# Recognizing a helix and a strand edge on an archaeal nucleotidyltransferase domain

A surface that mixes hydrocarbon, exposed backbone and charge poses a demanding chemical problem: a partner must cover the nonpolar parts while replacing the hydrogen bonds that polar groups make with water. Such a site lies on a polymerase beta nucleotidyltransferase domain-containing protein from unclassified Candidatus Micrarchaeota, the target of an 87-residue minibinder. All structures and outcomes here come from computation, and none has been checked by experiment.

Target sequence: MGNVVLPPEIASYLRRFSKNKKITACYLFGSYLKTPKKARDVDVCFITEGMKLGEMAKMAAEFDAPYDVSFMERMNDCAAFNVFRDGKPLFINDGNALARKWREVVGKELKYGGMRKRIFEGVKKWMNSKAPQTG

Starting binder sequence: GPKTPREVVEDFLAGVESGLYTEDNENAFLNAIKRAVNAIRRTEDPEERRELEAIFRRALKGMREMLDNMSDDEIDDFADELIEGRQ

A model of the two together, with the target as the first chain:
Amino acid sequence: MGNVVLPPEIASYLRRFSKNKKITACYLFGSYLKTPKKARDVDVCFITEGMKLGEMAKMAAEFDAPYDVSFMERMNDCAAFNVFRDGKPLFINDGNALARKWREVVGKELKYGGMRKRIFEGVKKWMNSKAPQTG
Amino acid sequence: GPKTPREVVEDFLAGVESGLYTEDNENAFLNAIKRAVNAIRRTEDPEERRELEAIFRRALKGMREMLDNMSDDEIDDFADELIEGRQ
Repeated sequence: MGNVVLPPEIASYLRRFSKNKKITACYLFGSYLKTPKKARDVDVCFITEGMKLGEMAKMAAEFDAPYDVSFMERMNDCAAFNVFRDGKPLFINDGNALARKWREVVGKELKYGGMRKRIFEGVKKWMNSKAPQTG
Repeated sequence: GPKTPREVVEDFLAGVESGLYTEDNENAFLNAIKRAVNAIRRTEDPEERRELEAIFRRALKGMREMLDNMSDDEIDDFADELIEGRQ
């Protein structure tokens, strides 16, 4: 997919957020990256530390259409992983904090994904080899 | 067509009352708040705006547990901050 261009006003807006100590980074993700002409929303994901849901609501309320605002701490693990895998950073306030979050999210997905796979394969192998496996 | 401000705010309340928003979809809740606030801000008629603000406050009170068990007064203040938050 081609180059992603955001309206100039969003850059000024995001620059203001880059000074907030609780914000680690902001990523662009979702269908806008793949099919910008068909996307109804521009999905952005903030990575934060120590931000309560009410504070997040205040941030989200500063955005208008077409932006859809998400917070990585409020995503399920798969969604958070996909932001790192497929998303593009719009800004990074704290590279060390970002690296820690990346390791947390990526490490968790690899650990649990591998564990789930091993459990499934073990059950499958057991079922193929003996009774009551023949039942 | 696009929803009117009243439809947006009423849909938010209906979502709250039907249990749509849970701890498993907090970002959906945050974006529903965002849409309702923006709808209220663009409502020009003062009487309509006051009515929509009342509906919005009622919806937020229905989500008290997700909002750290804020009191009714705290929720009213929070709603005001959200609506006036671009100071």

The site comprises a target helix carrying Leu53, Ala57, Lys58 and Ala61, a strand from Tyr67 to Phe71, and neighboring loops. The binder's second helix runs across it, while the third and fourth meet the target helix. Each variant is built on and compared with the baseline, the best design up to that point.

## The fourth helix and the tail

L82Y, in the binder's fourth helix, is predicted to be very harmful. Leu82 rests against the target's Ala57 and Lys58, whereas with tyrosine the complex cannot be modelled reliably. A rigid phenol ring probably fits poorly in the space leucine occupies.

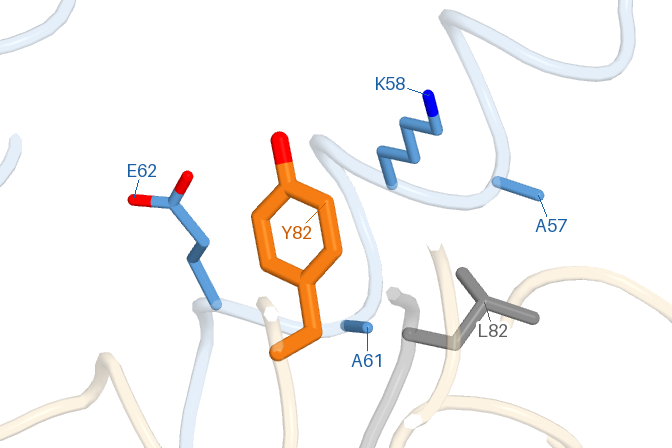
L82Y near the target's Ala57, Lys58, Ala61 and Glu62, with the old side chain gray, the new one orange and target residues blue. The close-ups each come from a single predicted structure, whose polar contacts are dashed; the description keeps to bonds found in a majority of the models.

Pairing N27D in the second helix with L82H also gives a far poorer predicted binder. The binder's Asn27 normally touches the target's Ser70 and hydrogen-bonds to the backbone of Phe71 and Arg74. No dependable binding mode emerges for the variant. Losing an amide donor or placing a polar ring at position 82 could each be responsible.

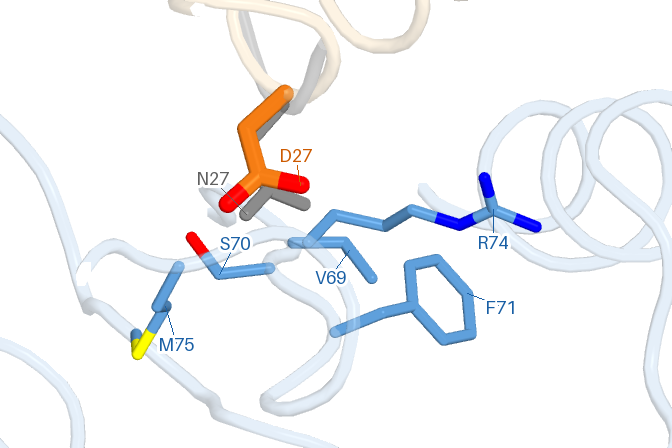
N27D, with the variant laid onto the earlier design's pose, beside the target's Ser70, Phe71 and Arg74.

R86H, in the binder's C-terminal tail, ranks higher and becomes the baseline. Arg86 has no lasting contact with the target, but histidine lies against the target's Glu62. The shorter, less flexible side chain may settle more readily at this rim.

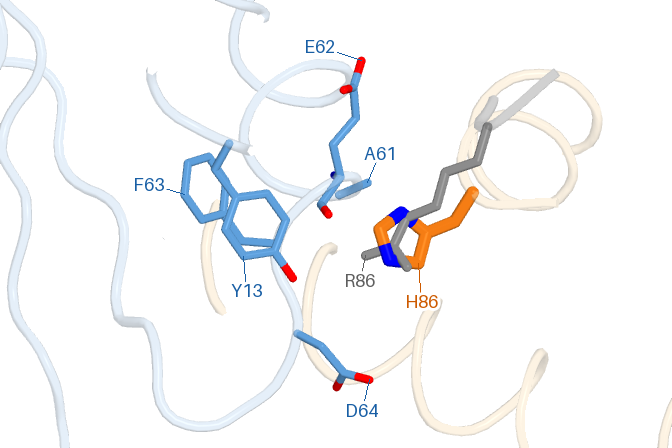
R86H with the target's Ala61, Glu62, Phe63 and Asp64.

## The flanks of the target helix

With M66E in its third helix, the binder is predicted to bind much more weakly, so methionine stays. Met66 covers the target's Leu53, and the glutamate variant has no well-defined placement. A carboxylate is a poor substitute for that nonpolar contact, which may matter in this sequence context.

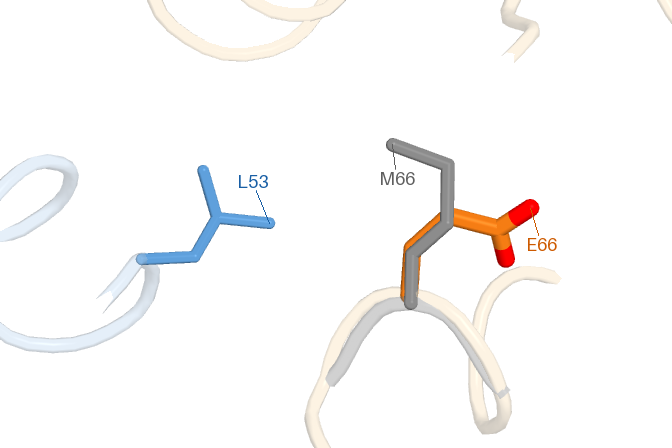
M66E beside the target's Leu53.

N38H, in the second helix, yields a better predicted binder and is adopted. Asn38 hydrogen-bonds to the backbone of the target's Phe63 and leans on Asp64. Histidine keeps both interactions, adds a backbone hydrogen bond to Ala61 and makes closer contact with Phe63. The binder's His86 also gains a hydrogen bond to the target's Glu62. This richer polar network plausibly accounts for the gain.

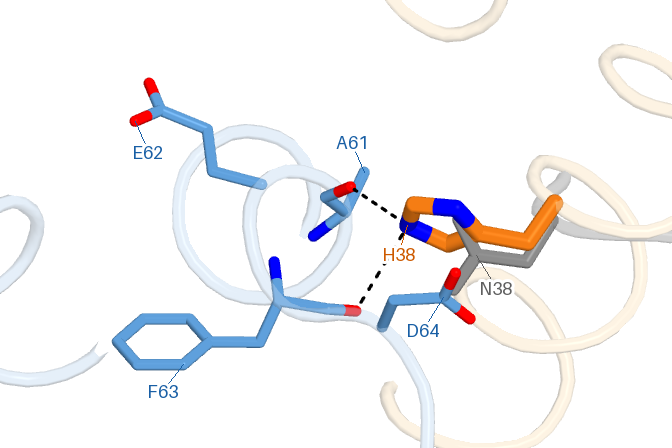
N38H with the target's Ala61, Glu62, Phe63 and Asp64.

The next variant combines G15A in the first helix with the reversion H38N. It ranks higher again, and both mutations are kept. Asn38 returns to its original, sparser contacts, and neither glycine nor alanine at position 15 engages the target. Yet this sequence differs from the earlier R86H baseline only by G15A, which points to Ala15 as helpful. Alanine favors helices more than glycine does and may steady the binder's fold.

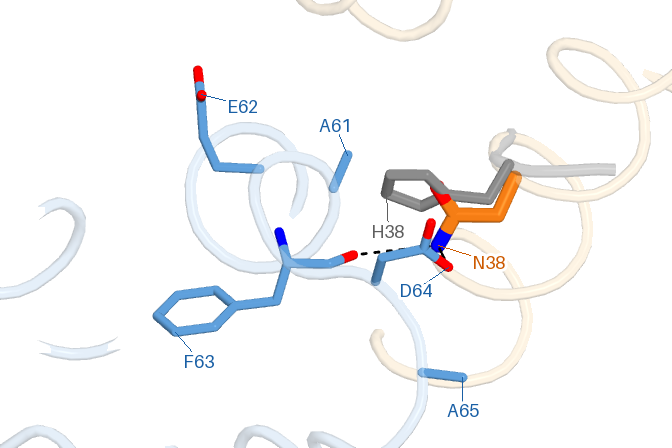
H38N beside the target's loop at Glu62, Phe63 and Asp64.

A28Q, in the second helix, ranks far lower and is discarded. Neither side chain makes a persistent target contact, although the distant hydrogen bond between the binder's His86 and the target's Glu62 disappears. The contacts hardly explain so large a drop; glutamine may disturb the binder's own packing.

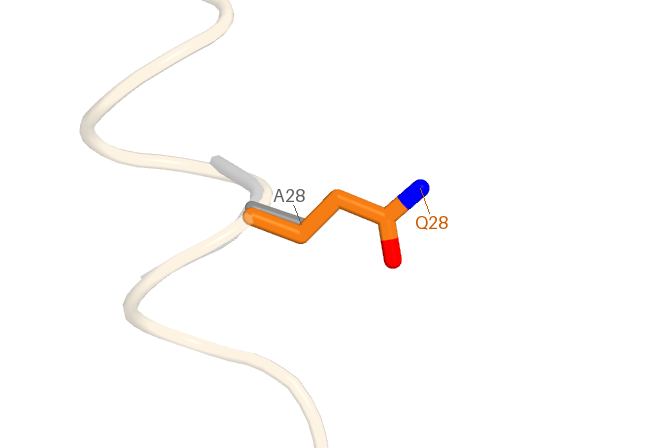
A28Q, with no target residue close enough to be drawn.

## Around the target's Leu53

E26L in the second helix arrives with E53K, M63Q and M66E in the third. Together they are predicted to be helpful, and all four enter the baseline. The binder's Leu26 touches the target's Leu53 and Arg74, as Glu26 does, but gives up the salt bridge to Arg74. Binder positions 53 and 63 have no stable target contact before or after, and Glu66 only grazes the target's Leu53.

M66E, so damaging earlier, is thus tolerated in this setting. Leu26 may supply the nonpolar cover that Met66 relinquishes, but no single mutation can be credited.

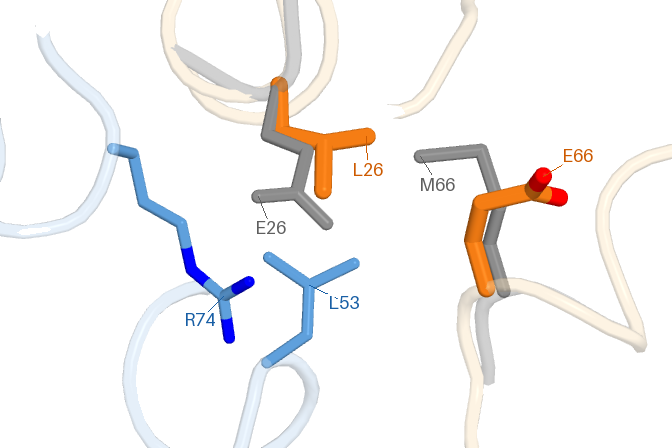
E26L and M66E with the target's Leu53 and Arg74.

## The middle of the second helix and its neighbors

I33V with K34V makes a much poorer predicted binder. In the baseline, the binder's Ile33 meets the target's Ala57, while Lys34 stretches over Ala60 and Phe63 to hydrogen-bond with the backbone of Tyr67. The variant's position on the target is uncertain. Both valines shorten the reach and one removes a donor, so either could be at fault.

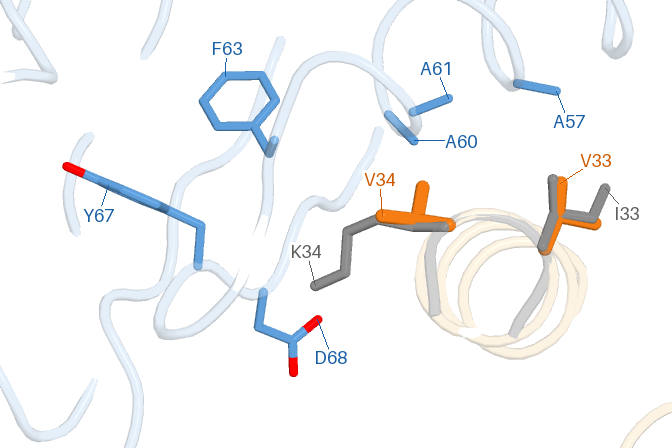
K34V and I33V, with the variant laid onto the earlier design's pose, near the target's Ala57, Ala60, Phe63 and Tyr67.

V37I, one turn further along, is predicted to bind more weakly. Both side chains merely brush the target's Ala61, and the binder's Ile33 loses its contact with Ala57. The added carbon appears to displace a neighbor without earning a useful contact of its own.

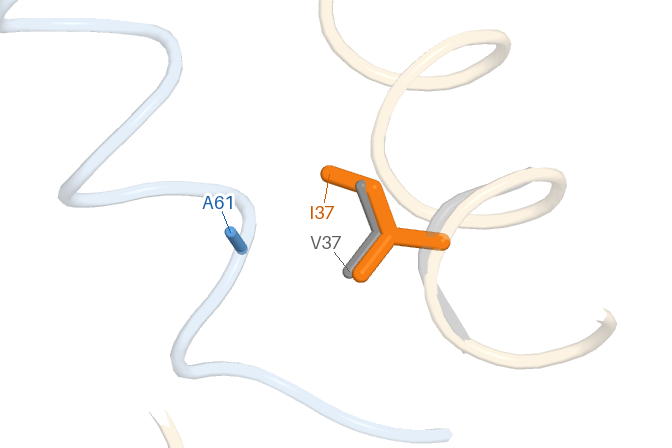
V37I beside the target's Ala61.

R42K in the second helix, combined with F78E in the fourth, ranks far lower. The binder's Arg42 forms a salt bridge with the target's Asp64, and Phe78 lies over Gly54 and Lys58. The variant finds no trustworthy arrangement. Lysine preserves the charge, whereas glutamate replaces a broad nonpolar face, so F78E is the likelier cause, though the pair cannot prove it.

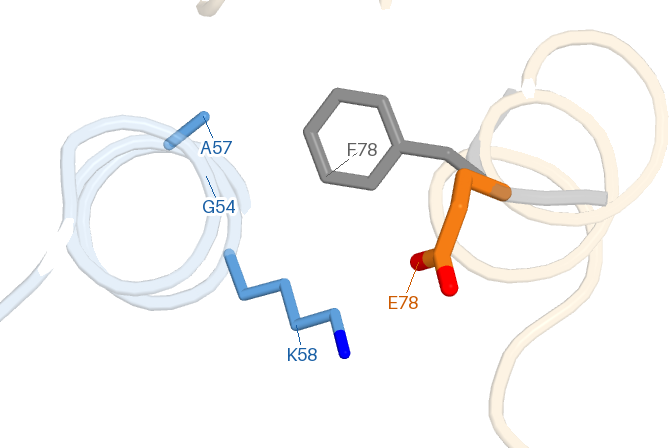
F78E, with the variant laid onto the earlier design's pose, by the target's Gly54, Ala57 and Lys58.

N38T together with N69D, in the loop after the third helix, is predicted to be harmful. Thr38 lacks asparagine's hydrogen bond to the backbone of the target's Phe63 and only skims Asp64. Binder position 69 stays out of regular contact, while the binder's Glu81 no longer rests against the target's Lys58. Threonine may be too short to reach the backbone as asparagine and histidine do, but N69D could contribute.

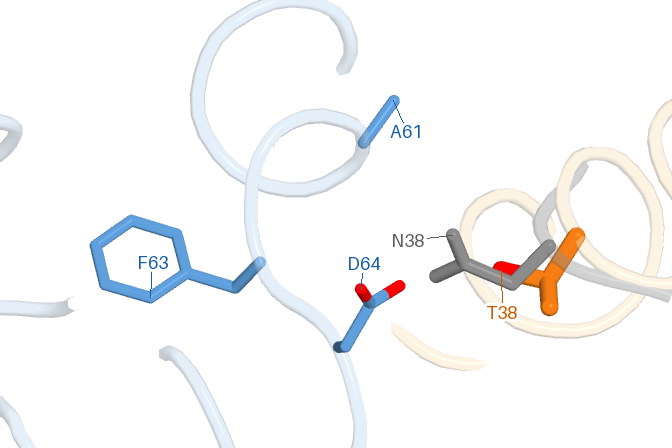
N38T with the target's Ala61, Phe63 and Asp64.

## Where the target's helix meets its strand

L30M, in the second helix, is predicted to bind far more weakly. The binder's Leu30 nestles among the target's Leu53, Met56, Ala57 and Phe71; with methionine, the docking becomes unreliable. Since both residues are nonpolar, the result suggests that leucine's compact, branched shape matters.

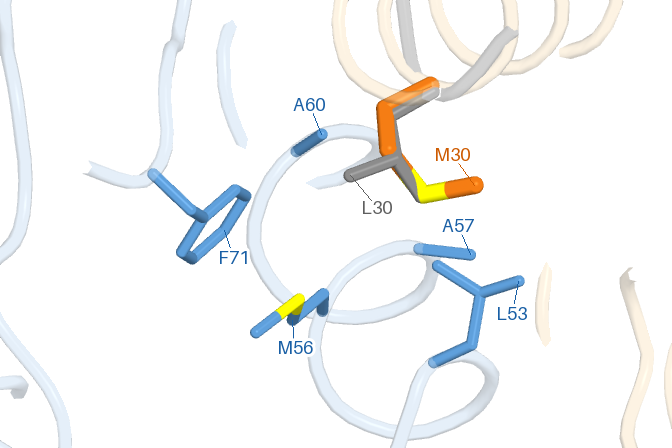
L30M among the target's Leu53, Met56, Ala57, Ala60 and Phe71.

N27D, now on its own, also ranks far below the baseline. Asn27 contacts the target's Ser70 and Arg74 and hydrogen-bonds to the backbone of Phe71 and Arg74, but the aspartate variant yields no convincing complex. Aspartate has nearly the same shape, yet cannot donate a hydrogen bond and costs more to strip of water. The nearby arginine apparently does not compensate.

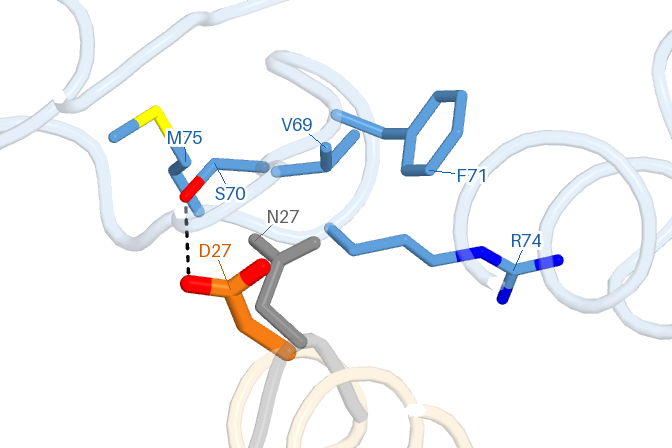
N27D beside the target's Ser70, Phe71, Arg74 and Met75.

L30R gives a far poorer predicted binder. Leucine's contacts in the nonpolar hollow give way to an ill-defined binding mode. Arginine shares methionine's lack of a compact branch and would also bring a charge into the hollow, consistent with a requirement for both shape and hydrophobicity.

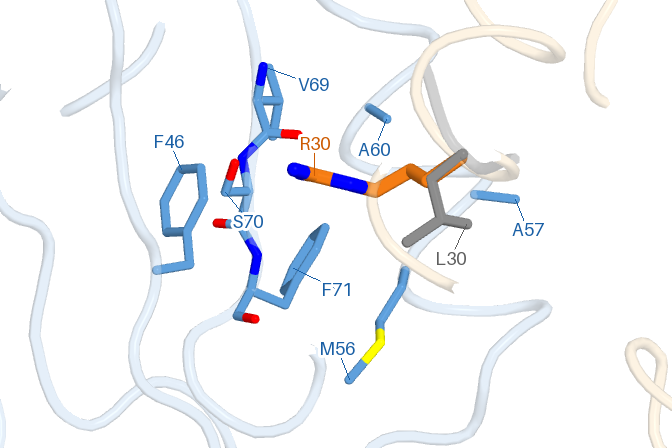
L30R, with the variant laid onto the earlier design's pose, near the target's Met56, Ala57, Val69 and Phe71.

## The rim at the target's Asp64

R42P, late in the second helix, is predicted to be very harmful. Proline loses arginine's salt bridge to the target's Asp64 and makes no consistent contact in its place. The binder's Leu82 also parts from the target's Ala57. Proline lacks a backbone NH, so helix distortion may compound the loss of charge.

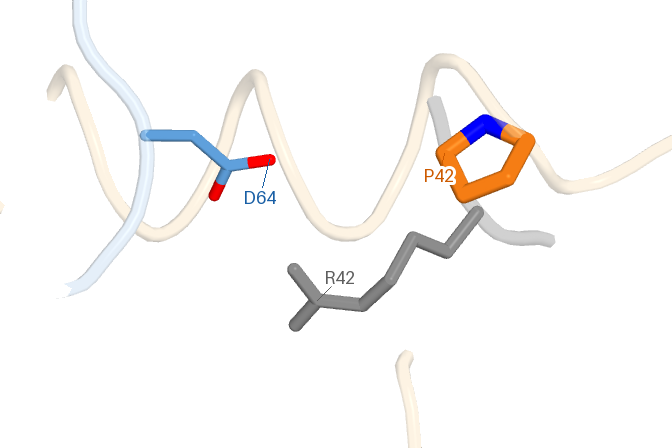
R42P beside the target's Asp64.

## What the site asks of a binder

The best design carries G15A, E26L, E53K, M63Q, M66E and R86H. It ranks far above the start, and its interface is predicted with confidence.

Final binder sequence: GPKTPREVVEDFLAAVESGLYTEDNLNAFLNAIKRAVNAIRRTEDPEERRELKAIFRRALKGQREELDNMSDDEIDDFADELIEGHQ

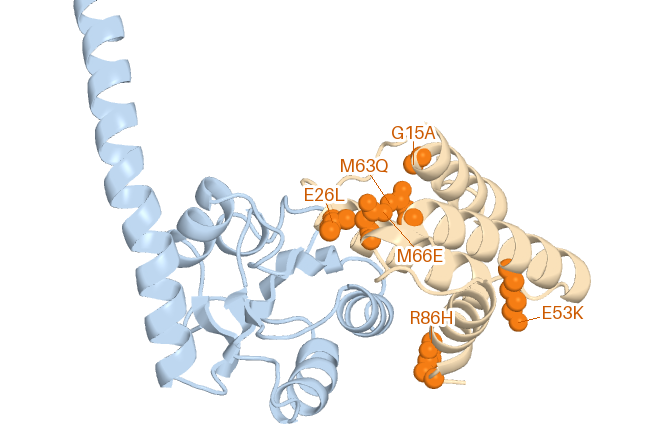
The final complex, with the target pale blue, the binder pale orange and side chains that differ from the start as orange spheres.

The predictions favor closely fitted nonpolar side chains along the target helix. The binder's Leu30 fills the hollow beside the target's Phe71, Leu26 and Phe29 cover Leu53, and Ile33, Phe78 and Leu82 cover the stretch from Gly54 to Lys58.

Around this core, they favor hydrogen-bonding side chains that reach the target's backbone: Asn27 to Phe71 and Arg74, Asn31 to Val69, Lys34 to Tyr67, asparagine or histidine at 38 to Phe63, and Arg41 to Ala61. The binder's Arg42 and Glu81 add salt bridges to the target's Asp64 and Lys58. Of these positions, 29, 31, 41 and 81 are never varied, so their roles rest on modelled contacts alone. Ala15 and His86 are also favored, although neither is a steady part of the final interface.

The predictions argue against methionine or arginine at binder position 30, aspartate at 27, added bulk at 28, 37 or 82, and proline at 42. Glutamate at 66 is tolerated only alongside other changes, perhaps because the target's Leu53 needs a nonpolar partner from one position or another.